The target is a NIPSNAP domain-containing protein from Bacilli.

Target sequence: MEVRLTKYRIKEGKSKRVDEWMDMLNENMDKVLIILKNENLYVETMFREKSSDGEFLYWYAIKGREVEVELTEEETNNKNEIIKKHMEFWEECIVPEEQPVINTEVVMIPKNIQEKMN

Starting nanobody, numbered sequentially along the chain: QVQLQESGGGLVQAGGSLRLSCAASGRTSSINAMGWFRQAPGTEREFVAAIIVLLDRTYYADSVKGRFTISIDKAKNTVYLQMNSLKPEDTAVYYCAAERFWLGGGRPDYWGQGTQVTVSS

Backbone model:
């Protein structure tokens, strides 16, 4: 199991496009969840911060071990559609990353919840 | 669960060309991006080129734009780096890398062993 936090700088003038990006993910949650299934991701959360130093997007994830997942053709097409849109927003909105990952120090998950994360 | 195997490195005179190959095996359906990094002695590993598989989109470091071309043979799960107009400063170990690049950019999840490229003046 891996827990990761990554910080990304949003390009100047792209705040509204990031709004549209987040709307796209929220409006297509059923397809987004196919991606999480395929990658064995348990949790993903995106946070946005405005500060005097700029605007940032934080990416929090809890990922299990790589497992074989069988997807139907329809599921595969649906996930690829969302990945493509997501990557297009990424390219438009995110400054190329210099330090994409923040060190994970402690992970605190109650045992009954952790048992559901293989 | 994904293995990457580079080939095609070697010694070449300045102005010459080389073509690197990187064959991916294992669970390649989870790979969203493949690319190349390089590291010269005493330096940090630096980005060279990448291809986003689903977008068929390529990216290059400024230092190699116009000289290097990345491409993919999806049937063979193999990415290539065509390096033209080579300079002594291109001398490095070149690493193939792959990312499970699903909901945002990050670090490569898989690395190859590296292949040495040496450009003599």
């Amino acid at each position: 199991m891996e827990v990761r936090l990554t910080k990304y700088r949003i390009k100047e003038g792209k705040s509204k496009r990031v709004d549209e990006w987040m709307d796209m993910l929220n409006e297509n949650m059923d397809k987004v969840l196919i991606i999480l299934k395929n990658e064995n991701l348990y949790v993903e959360t995106m946070f946005r911060e405005k500060s005097s130093d700029g605007e940032f997007l934080y990416w929090y994830a809890i990922k299990g071990r790589e497992v074989e997942v069988e997807l139907t053709e329809e599921e595969t097409n649906n996930k690829n559609e969302i990945i493509k849109k997501h990557m297009e927003f990424w390219e438009e909105c995110i400054v190329p990353e210099e330090q994409p990952v923040i060190n994970t120090e402690v992970v605190m998950i109650p045992k009954n919840i952790q048992e559901k994360m293989n | 669960q994904v293995q990457l195997q580079e080939s095609g490195g070697g010694l070449v005179q300045a102005g010459g060309s080389l073509r690197l190959s990187c064959a991916a095996s294992g669970r390649t359906s989870s790979i969203n991006a493949m690319g190349w990094f390089r590291q010269a002695p005493g330096t940090e590993r630096e980005f060279v080129a990448a291809i986003i598989v689903l977008l068929d989109r390529t990216y290059y470091a400024d230092s190699v734009k116009g000289r290097f071309t990345i491409s993919i043979d999806k049937a063979k799960n193999t990415v290539y780096l065509q390096m033209n107009s080579l300079k002594p400063e291109d001398t490095a170990v070149y690493y193939c890398a792959a990312e499970r690049f699903w909901l945002g950019g990050g670090r490569p999840d898989y690395w190859g062993q590296g292949t040495q490229v040496t450009v003599s003046s």

Nothing here was measured in a laboratory: every structure and every effect on binding is a model's prediction.

What happens when the starting nanobody takes L55W, Y59R, L103N and R107T? By the model, it becomes less likely to bind. In CDR2, Leu55 lay against the target's Lys84, Met87 and Glu88, and Tyr59 hydrogen-bonded to its Glu91. In CDR3, Leu103 met the target's Trp59 and His86, and Arg107 its Val101. The variant cannot be placed reliably, so no one swap can be blamed. The starting design remains the incumbent, the best so far.

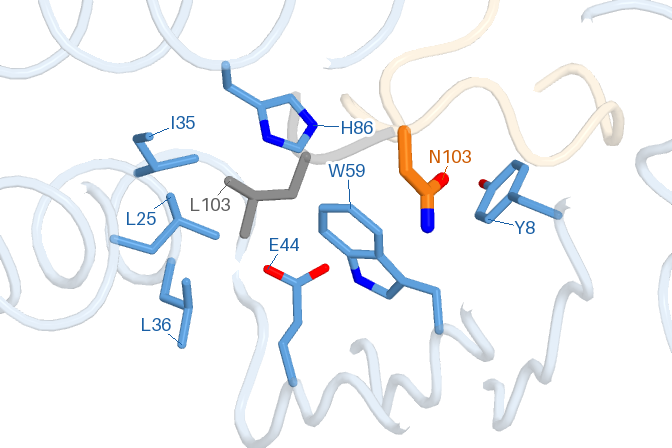
L103N near the target's Trp59 and His86, with the old side chain gray, the new one orange and target residues blue. In every panel, a dashed line is a polar contact in that particular model; some don't hold up in repeat predictions, and the text doesn't count them.

How does the incumbent respond to R27K, F101M, G104Y and G105A? It is about as likely to bind, by the model, and the swaps are dropped. In CDR1, Arg27 hydrogen-bonded to the target backbone at Asn38 and Val67; lysine bonds to Asn38 and the Val69 backbone instead. Met101 loses phenylalanine's contact with the target's Met87, Tyr104 finds no lasting partner, and Ala105 gives up a backbone hydrogen bond to the target's Tyr8. A new contact between binder Arg107 and target Arg4 may partly compensate.

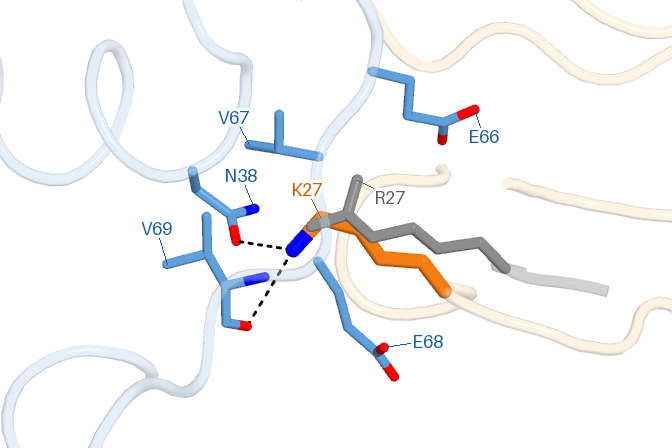
R27K beside the target's Asn38, Val67 and Val69.

What do L54I and L55W do together in CDR2? The model rates the variant less likely to bind, so neither is kept. The two leucines covered a helical stretch of the target, Leu54 at Asn80 and Ile83, and Leu55 at Lys84, Met87 and Glu88. Isoleucine branches nearer the backbone and tryptophan is much bulkier, so either might spoil that fit, but no dependable pose emerges to confirm it.

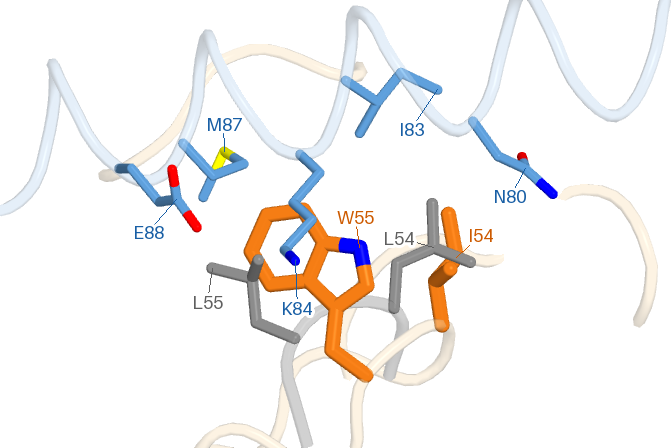
L54I and L55W by the target's Asn80, Ile83, Lys84, Met87 and Glu88.

Where does a round of R27T, L55G, G104S and Y110F lead? To a design less likely to bind in the prediction, which is set aside. Its position on the target is uncertain, leaving only the old contacts to reason from. Threonine lacks the reach Arg27 used to bond to the target backbone, glycine strips away the Leu55 side chain, and phenylalanine lacks the hydroxyl that Tyr110 offered the target's Glu66. Gly104 had only grazed the target's Trp59.

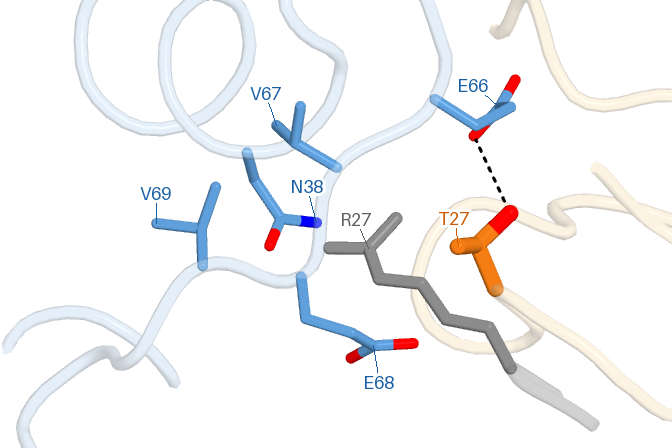
R27T with the target's Asn38 and Glu66 to Val69.

What follows from R57F and Y110Q? The nanobody is less likely to bind, by the model, and the incumbent stays. Binder Arg57 formed a salt bridge with the target's Glu91, which phenylalanine cannot do. Tyr110 both hydrogen-bonded to the target's Glu66 and rested against it; glutamine is polar but has no ring. Either loss could matter, and the model settles on no clear arrangement.

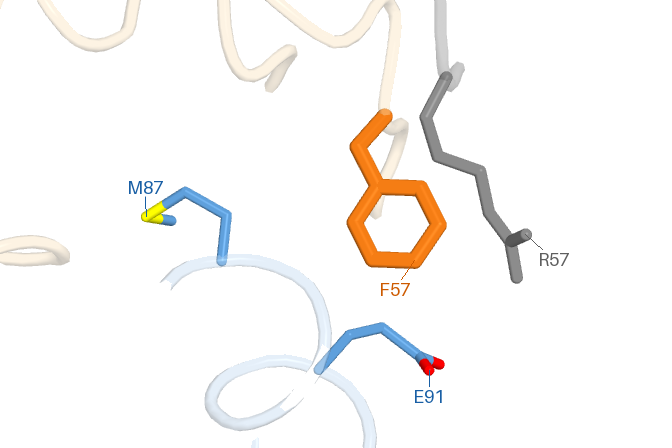
R57F near the target's Met87 and Glu91.

How do S30N, L54F, L55K and R100S fare? The model finds this combination less likely to bind, and it is discarded. Ser30 only brushed the target's Glu39, but Arg100 made salt bridges to both Glu39 and Glu66, which a short, neutral serine cannot replace. Both CDR2 leucines on the target helix change too. Without a trustworthy pose, these effects cannot be separated.

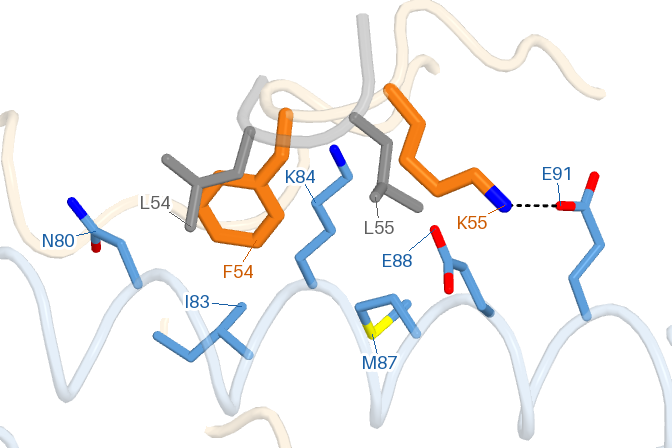
L54F and L55K along the target's Asn80, Ile83, Lys84, Met87 and Glu88.

What comes of S30T, G104W, G105N and Y110E? The predicted chance of binding is about the same, so the incumbent holds. Thr30, Trp104 and Asn105 only skim the target, and position 105 loses its bond to the target's Tyr8. Glu110 no longer engages the target's Glu66, as might be expected of two acids. Elsewhere, Arg100 loses its bridge to the target's Glu39, while Arg27 gains one to Glu66 and Arg107 bonds to the target's Gln99 backbone. Gains and losses appear to cancel.

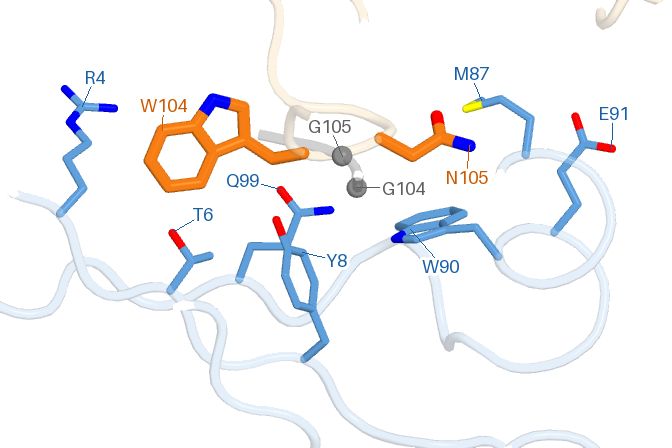
G104W and G105N near the target's Tyr8, Trp90 and Gln99.

What is the effect of N32M with L55R? By the model, the design is neither more nor less likely to bind, and the pair is not adopted. Asn32 grazed the target's Ile83, while methionine makes no consistent contact. Arg55 leaves the target's Lys84 but still lies along Met87 and Glu88, and adds a salt bridge to Glu91. Its long chain may stand in for leucine. In CDR3, Phe101 gains contacts with the target's Ile35, Glu39 and Lys63, as Trp102 loses Ile35 and its hydrogen bond to Glu44.

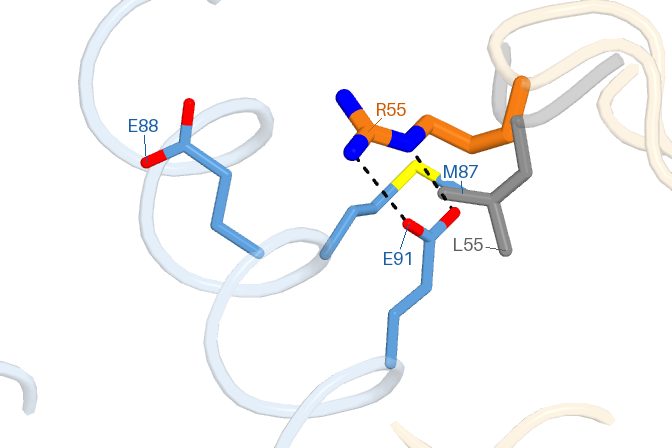
L55R with the target's Met87, Glu88 and Glu91, the old binder overlaid on the new pose.

And if the swaps are S30A, L54M, W102S and L103N? Binding is about as likely as before, by the model, and nothing is carried forward. Ala30 stays at the fringe, and Met54 adds the target's Lys84 to leucine's contacts. Trp102 had touched the target's Ile35, Leu41 and Glu44; serine keeps Leu41 and hydrogen-bonds to Glu39. Asn103 trades the target's Trp59 and His86 for a hydrogen bond to Arg4. New polar contacts seem to offset the loss of two hydrophobic side chains.

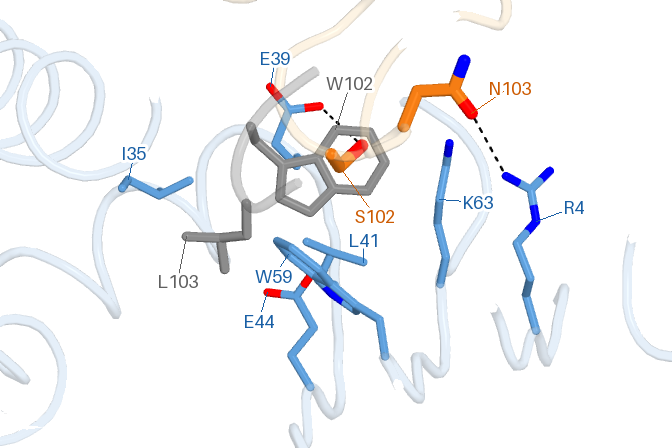
W102S and L103N among the target's Arg4, Glu39, Leu41 and Trp59.

What do F101V and R107Y do in CDR3? They make the nanobody more likely to bind, by the model, and it becomes the incumbent. Where Phe101 touched the target's Met87, the smaller valine nestles against Glu39 and Ile83. Tyr107 keeps arginine's contact with the target's Val101 and adds Pro100. An aromatic ring plausibly suits these nonpolar residues better than a charge does, though the two swaps share the credit.

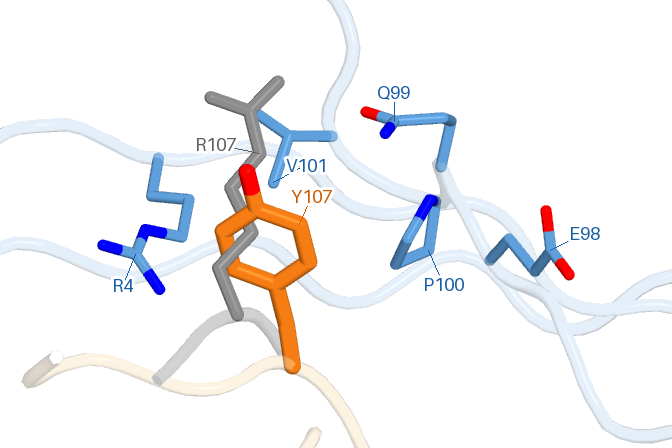
R107Y beside the target's Arg4, Pro100 and Val101.

How does this incumbent take I52V and G104R? It becomes less likely to bind in the model, so both are dropped. Val52 sits more fully against the target's Met87 than isoleucine did. Arg104 keeps the backbone hydrogen bond that glycine now makes to the target's Tyr8, and adds Trp90. Binder Trp102 gains the target's Ile83, while Tyr107 slips off Pro100. The contacts do not readily explain the decline.

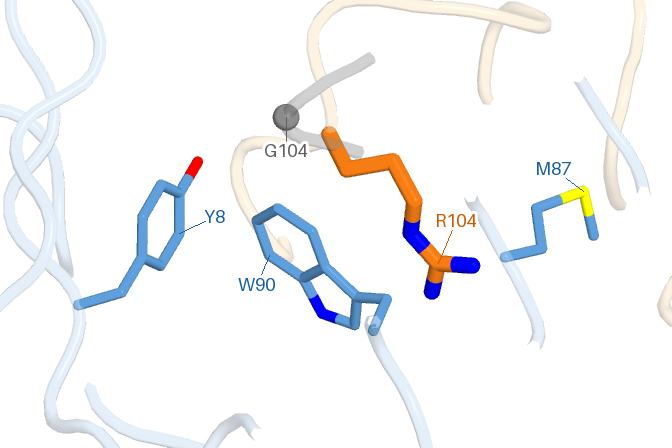
G104R with the target's Tyr8, Met87 and Trp90, the old binder superimposed on the new pose.

What about S29D, L54F, R57S and L103K? By the model, the result is far more likely to bind, and it takes over as incumbent. Asp29 hydrogen-bonds to the target's Asn38, where serine had no regular partner, and neighboring Ser30 gains a bond to Glu39. Phe54 presents a broader face to the target's Asn80 and Ile83, and Ser57 replaces the salt bridge to Glu91 with a hydrogen bond. Leu103 had by now lost its hold; lysine sits near the target's Arg4, an unpromising pairing of like charges. Better anchoring of CDR1 and CDR2 may explain the gain, but no swap is isolated. L54F also appeared in a losing round, so its company seems to matter.

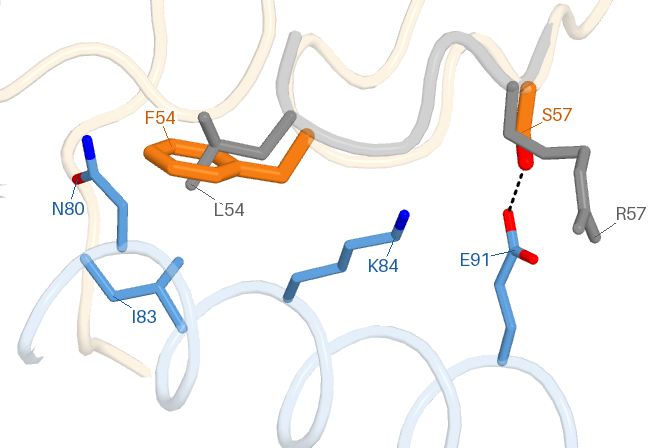
L54F and R57S with the target's Asn80, Ile83, Lys84 and Glu91.

Where do I52P and V101A leave the design? Less likely to bind, the model says, and the incumbent is unchanged. Ile52 lightly touched the target's Met87 and Glu91, and proline keeps only the latter. Ala101 scarcely reaches the target's Glu39 and Ile83, suggesting that it underfills the space valine occupied. Binder Arg27 also loses a salt bridge to the target's Glu39.

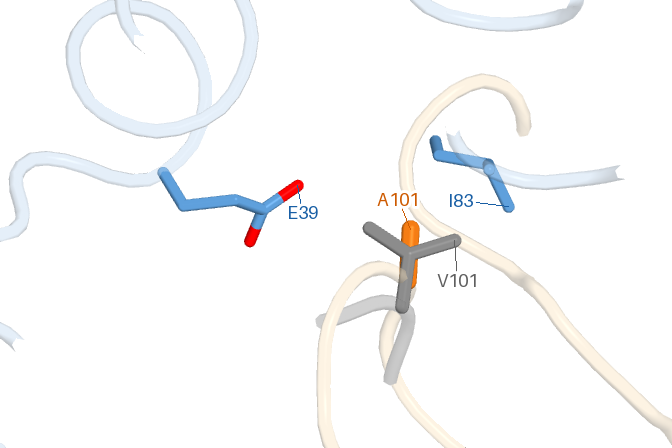
V101A beside the target's Glu39 and Ile83.

What results from Y59R with R100T? The variant is far less likely to bind, by the model, and is rejected. Arg59 turns tyrosine's hydrogen bond with the target's Glu91 into a salt bridge and touches Pro96. Arg100, however, was bridging to the target's Glu2 and lying against Lys63, whereas threonine merely brushes Glu39. Binder Arg27 and Val101 both lose that same Glu39, and Gly105 loses its bond to the target's Tyr8. Removing Arg100 is a plausible cause, consistent with the serine round, although Y59R has now also featured in two setbacks.

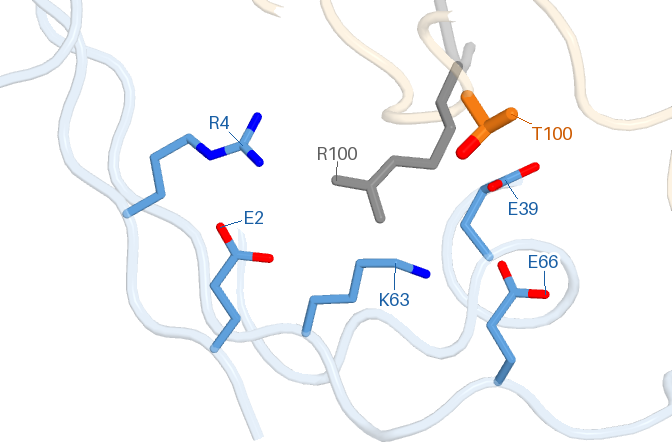
R100T among the target's Glu2, Arg4, Glu39, Lys63 and Glu66.

How does a round of N32I, S57V, G106T and Y110L turn out? The model judges it far less likely to bind, so the incumbent stands. Ile32 touches the target's Met87 as asparagine did, and Thr106, like glycine, makes only glancing contact. Val57 cannot keep serine's hydrogen bond to the target's Glu91, nor Leu110 tyrosine's to Glu66. Salt bridges also shift, with binder Arg100 moving from the target's Glu2 to Glu66. Putting nonpolar side chains opposite two acids may be the main cost.

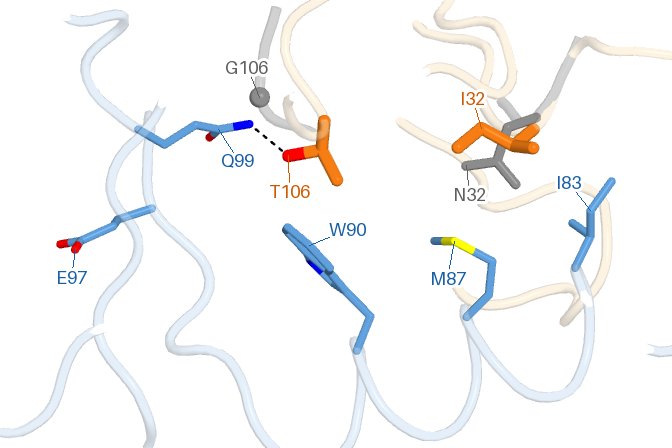
N32I and G106T near the target's Ile83, Met87, Trp90 and Glu97.

What happens with N32L, F54L, L55H and Y59T? Predicted binding is far less likely, and none of the swaps survives. Every one alters a contact with the same target helix: Asn32 at Met87, Phe54 at Asn80 and Ile83, Leu55 at Met87, Glu88 and Glu91, and Tyr59 at Glu91. Threonine may be too short for tyrosine's hydrogen bond, and histidine is more polar than leucine, but the model offers no credible complex to check this against.

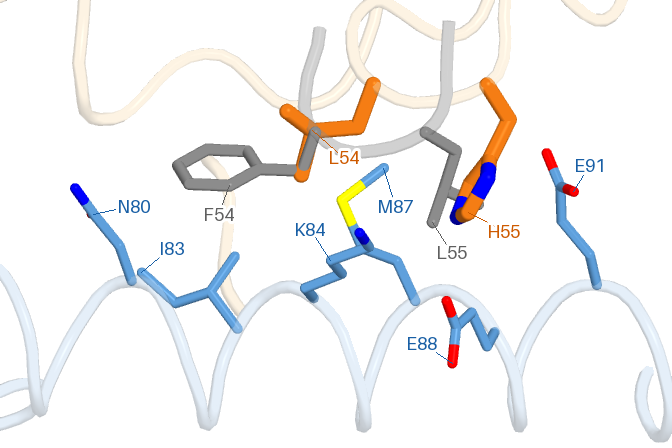
F54L and L55H along the target's Asn80, Ile83, Met87, Glu88 and Glu91.

What does N32I do when paired with G105P? This design is more likely to bind, by the model, and replaces the incumbent. Ile32 keeps the contact with the target's Met87, now with a nonpolar side chain. Pro105 gives up glycine's bond to the target's Tyr8, but lays its ring against Met87 and Trp90 and makes a backbone hydrogen bond to Gln99. It may also stiffen CDR3. In CDR1, Arg27 moves its salt bridge from the target's Glu39 to Glu66, and Ser30 leaves Glu39 for Asn38 and Lys79. Neither swap is tested alone, but the result suggests that N32I did not by itself cause the earlier drop.

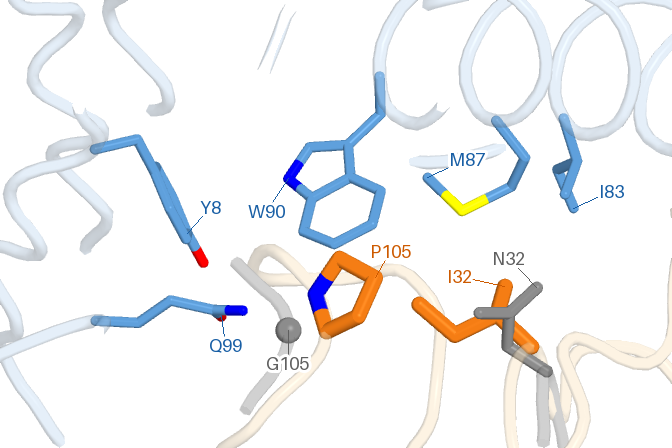
G105P and N32I with the target's Tyr8, Ile83, Met87, Trp90 and Gln99.

That design is the best overall, with a confidently modelled interface, and by the model it is far more likely to bind than the start. It carries S29D, N32I, L54F, R57S, F101V, L103K, G105P and R107Y.

Final sequence: QVQLQESGGGLVQAGGSLRLSCAASGRTDSIIAMGWFRQAPGTEREFVAAIIVFLDSTYYADSVKGRFTISIDKAKNTVYLQMNSLKPEDTAVYYCAAERVWKGPGYPDYWGQGTQVTVSS

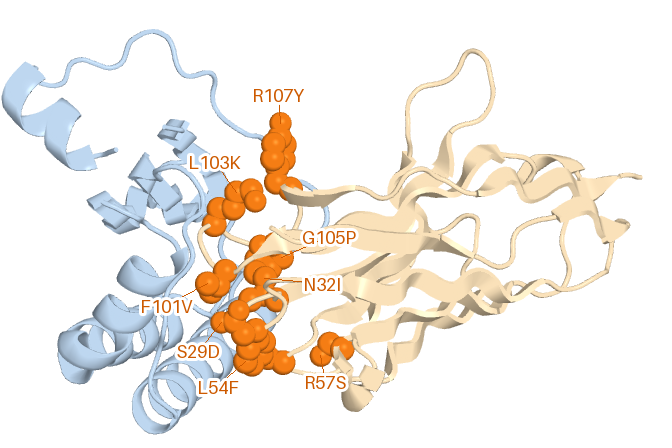
The whole final complex, with the target pale blue, the binder pale orange and side chains that differ from the start as orange spheres.

The predictions favor nonpolar cover for the target helix bearing Ile83, Met87 and Trp90, supplied by binder Ile32, Ile52, Phe54, Leu55, Val101 and Pro105. Fit seems to count for more than bulk, with valine at 101 faring better than designs carrying phenylalanine or alanine. On the target's strands, Tyr107 meets Arg4 and Val101, and the Gly104 backbone bonds to Tyr8. Trp102 makes broad contact, although one design lost it without a net predicted cost.

Around this patch, the predictions favor polar partners: hydroxyls at binder positions 57 and 59 for the target's Glu91, Arg100 for its Glu39 and Glu66, and Arg27 and Tyr110 for Glu66 as well. Binder Asp29 and Ser30 engage the target's Asn38 and Lys79.

The changes to avoid, all seen only in combination, are nonpolar residues at 57 or 110, short side chains at 100, replacement of Tyr59, and tryptophan, glycine, lysine or histidine at 55. Each appeared only in designs predicted to be less likely to bind.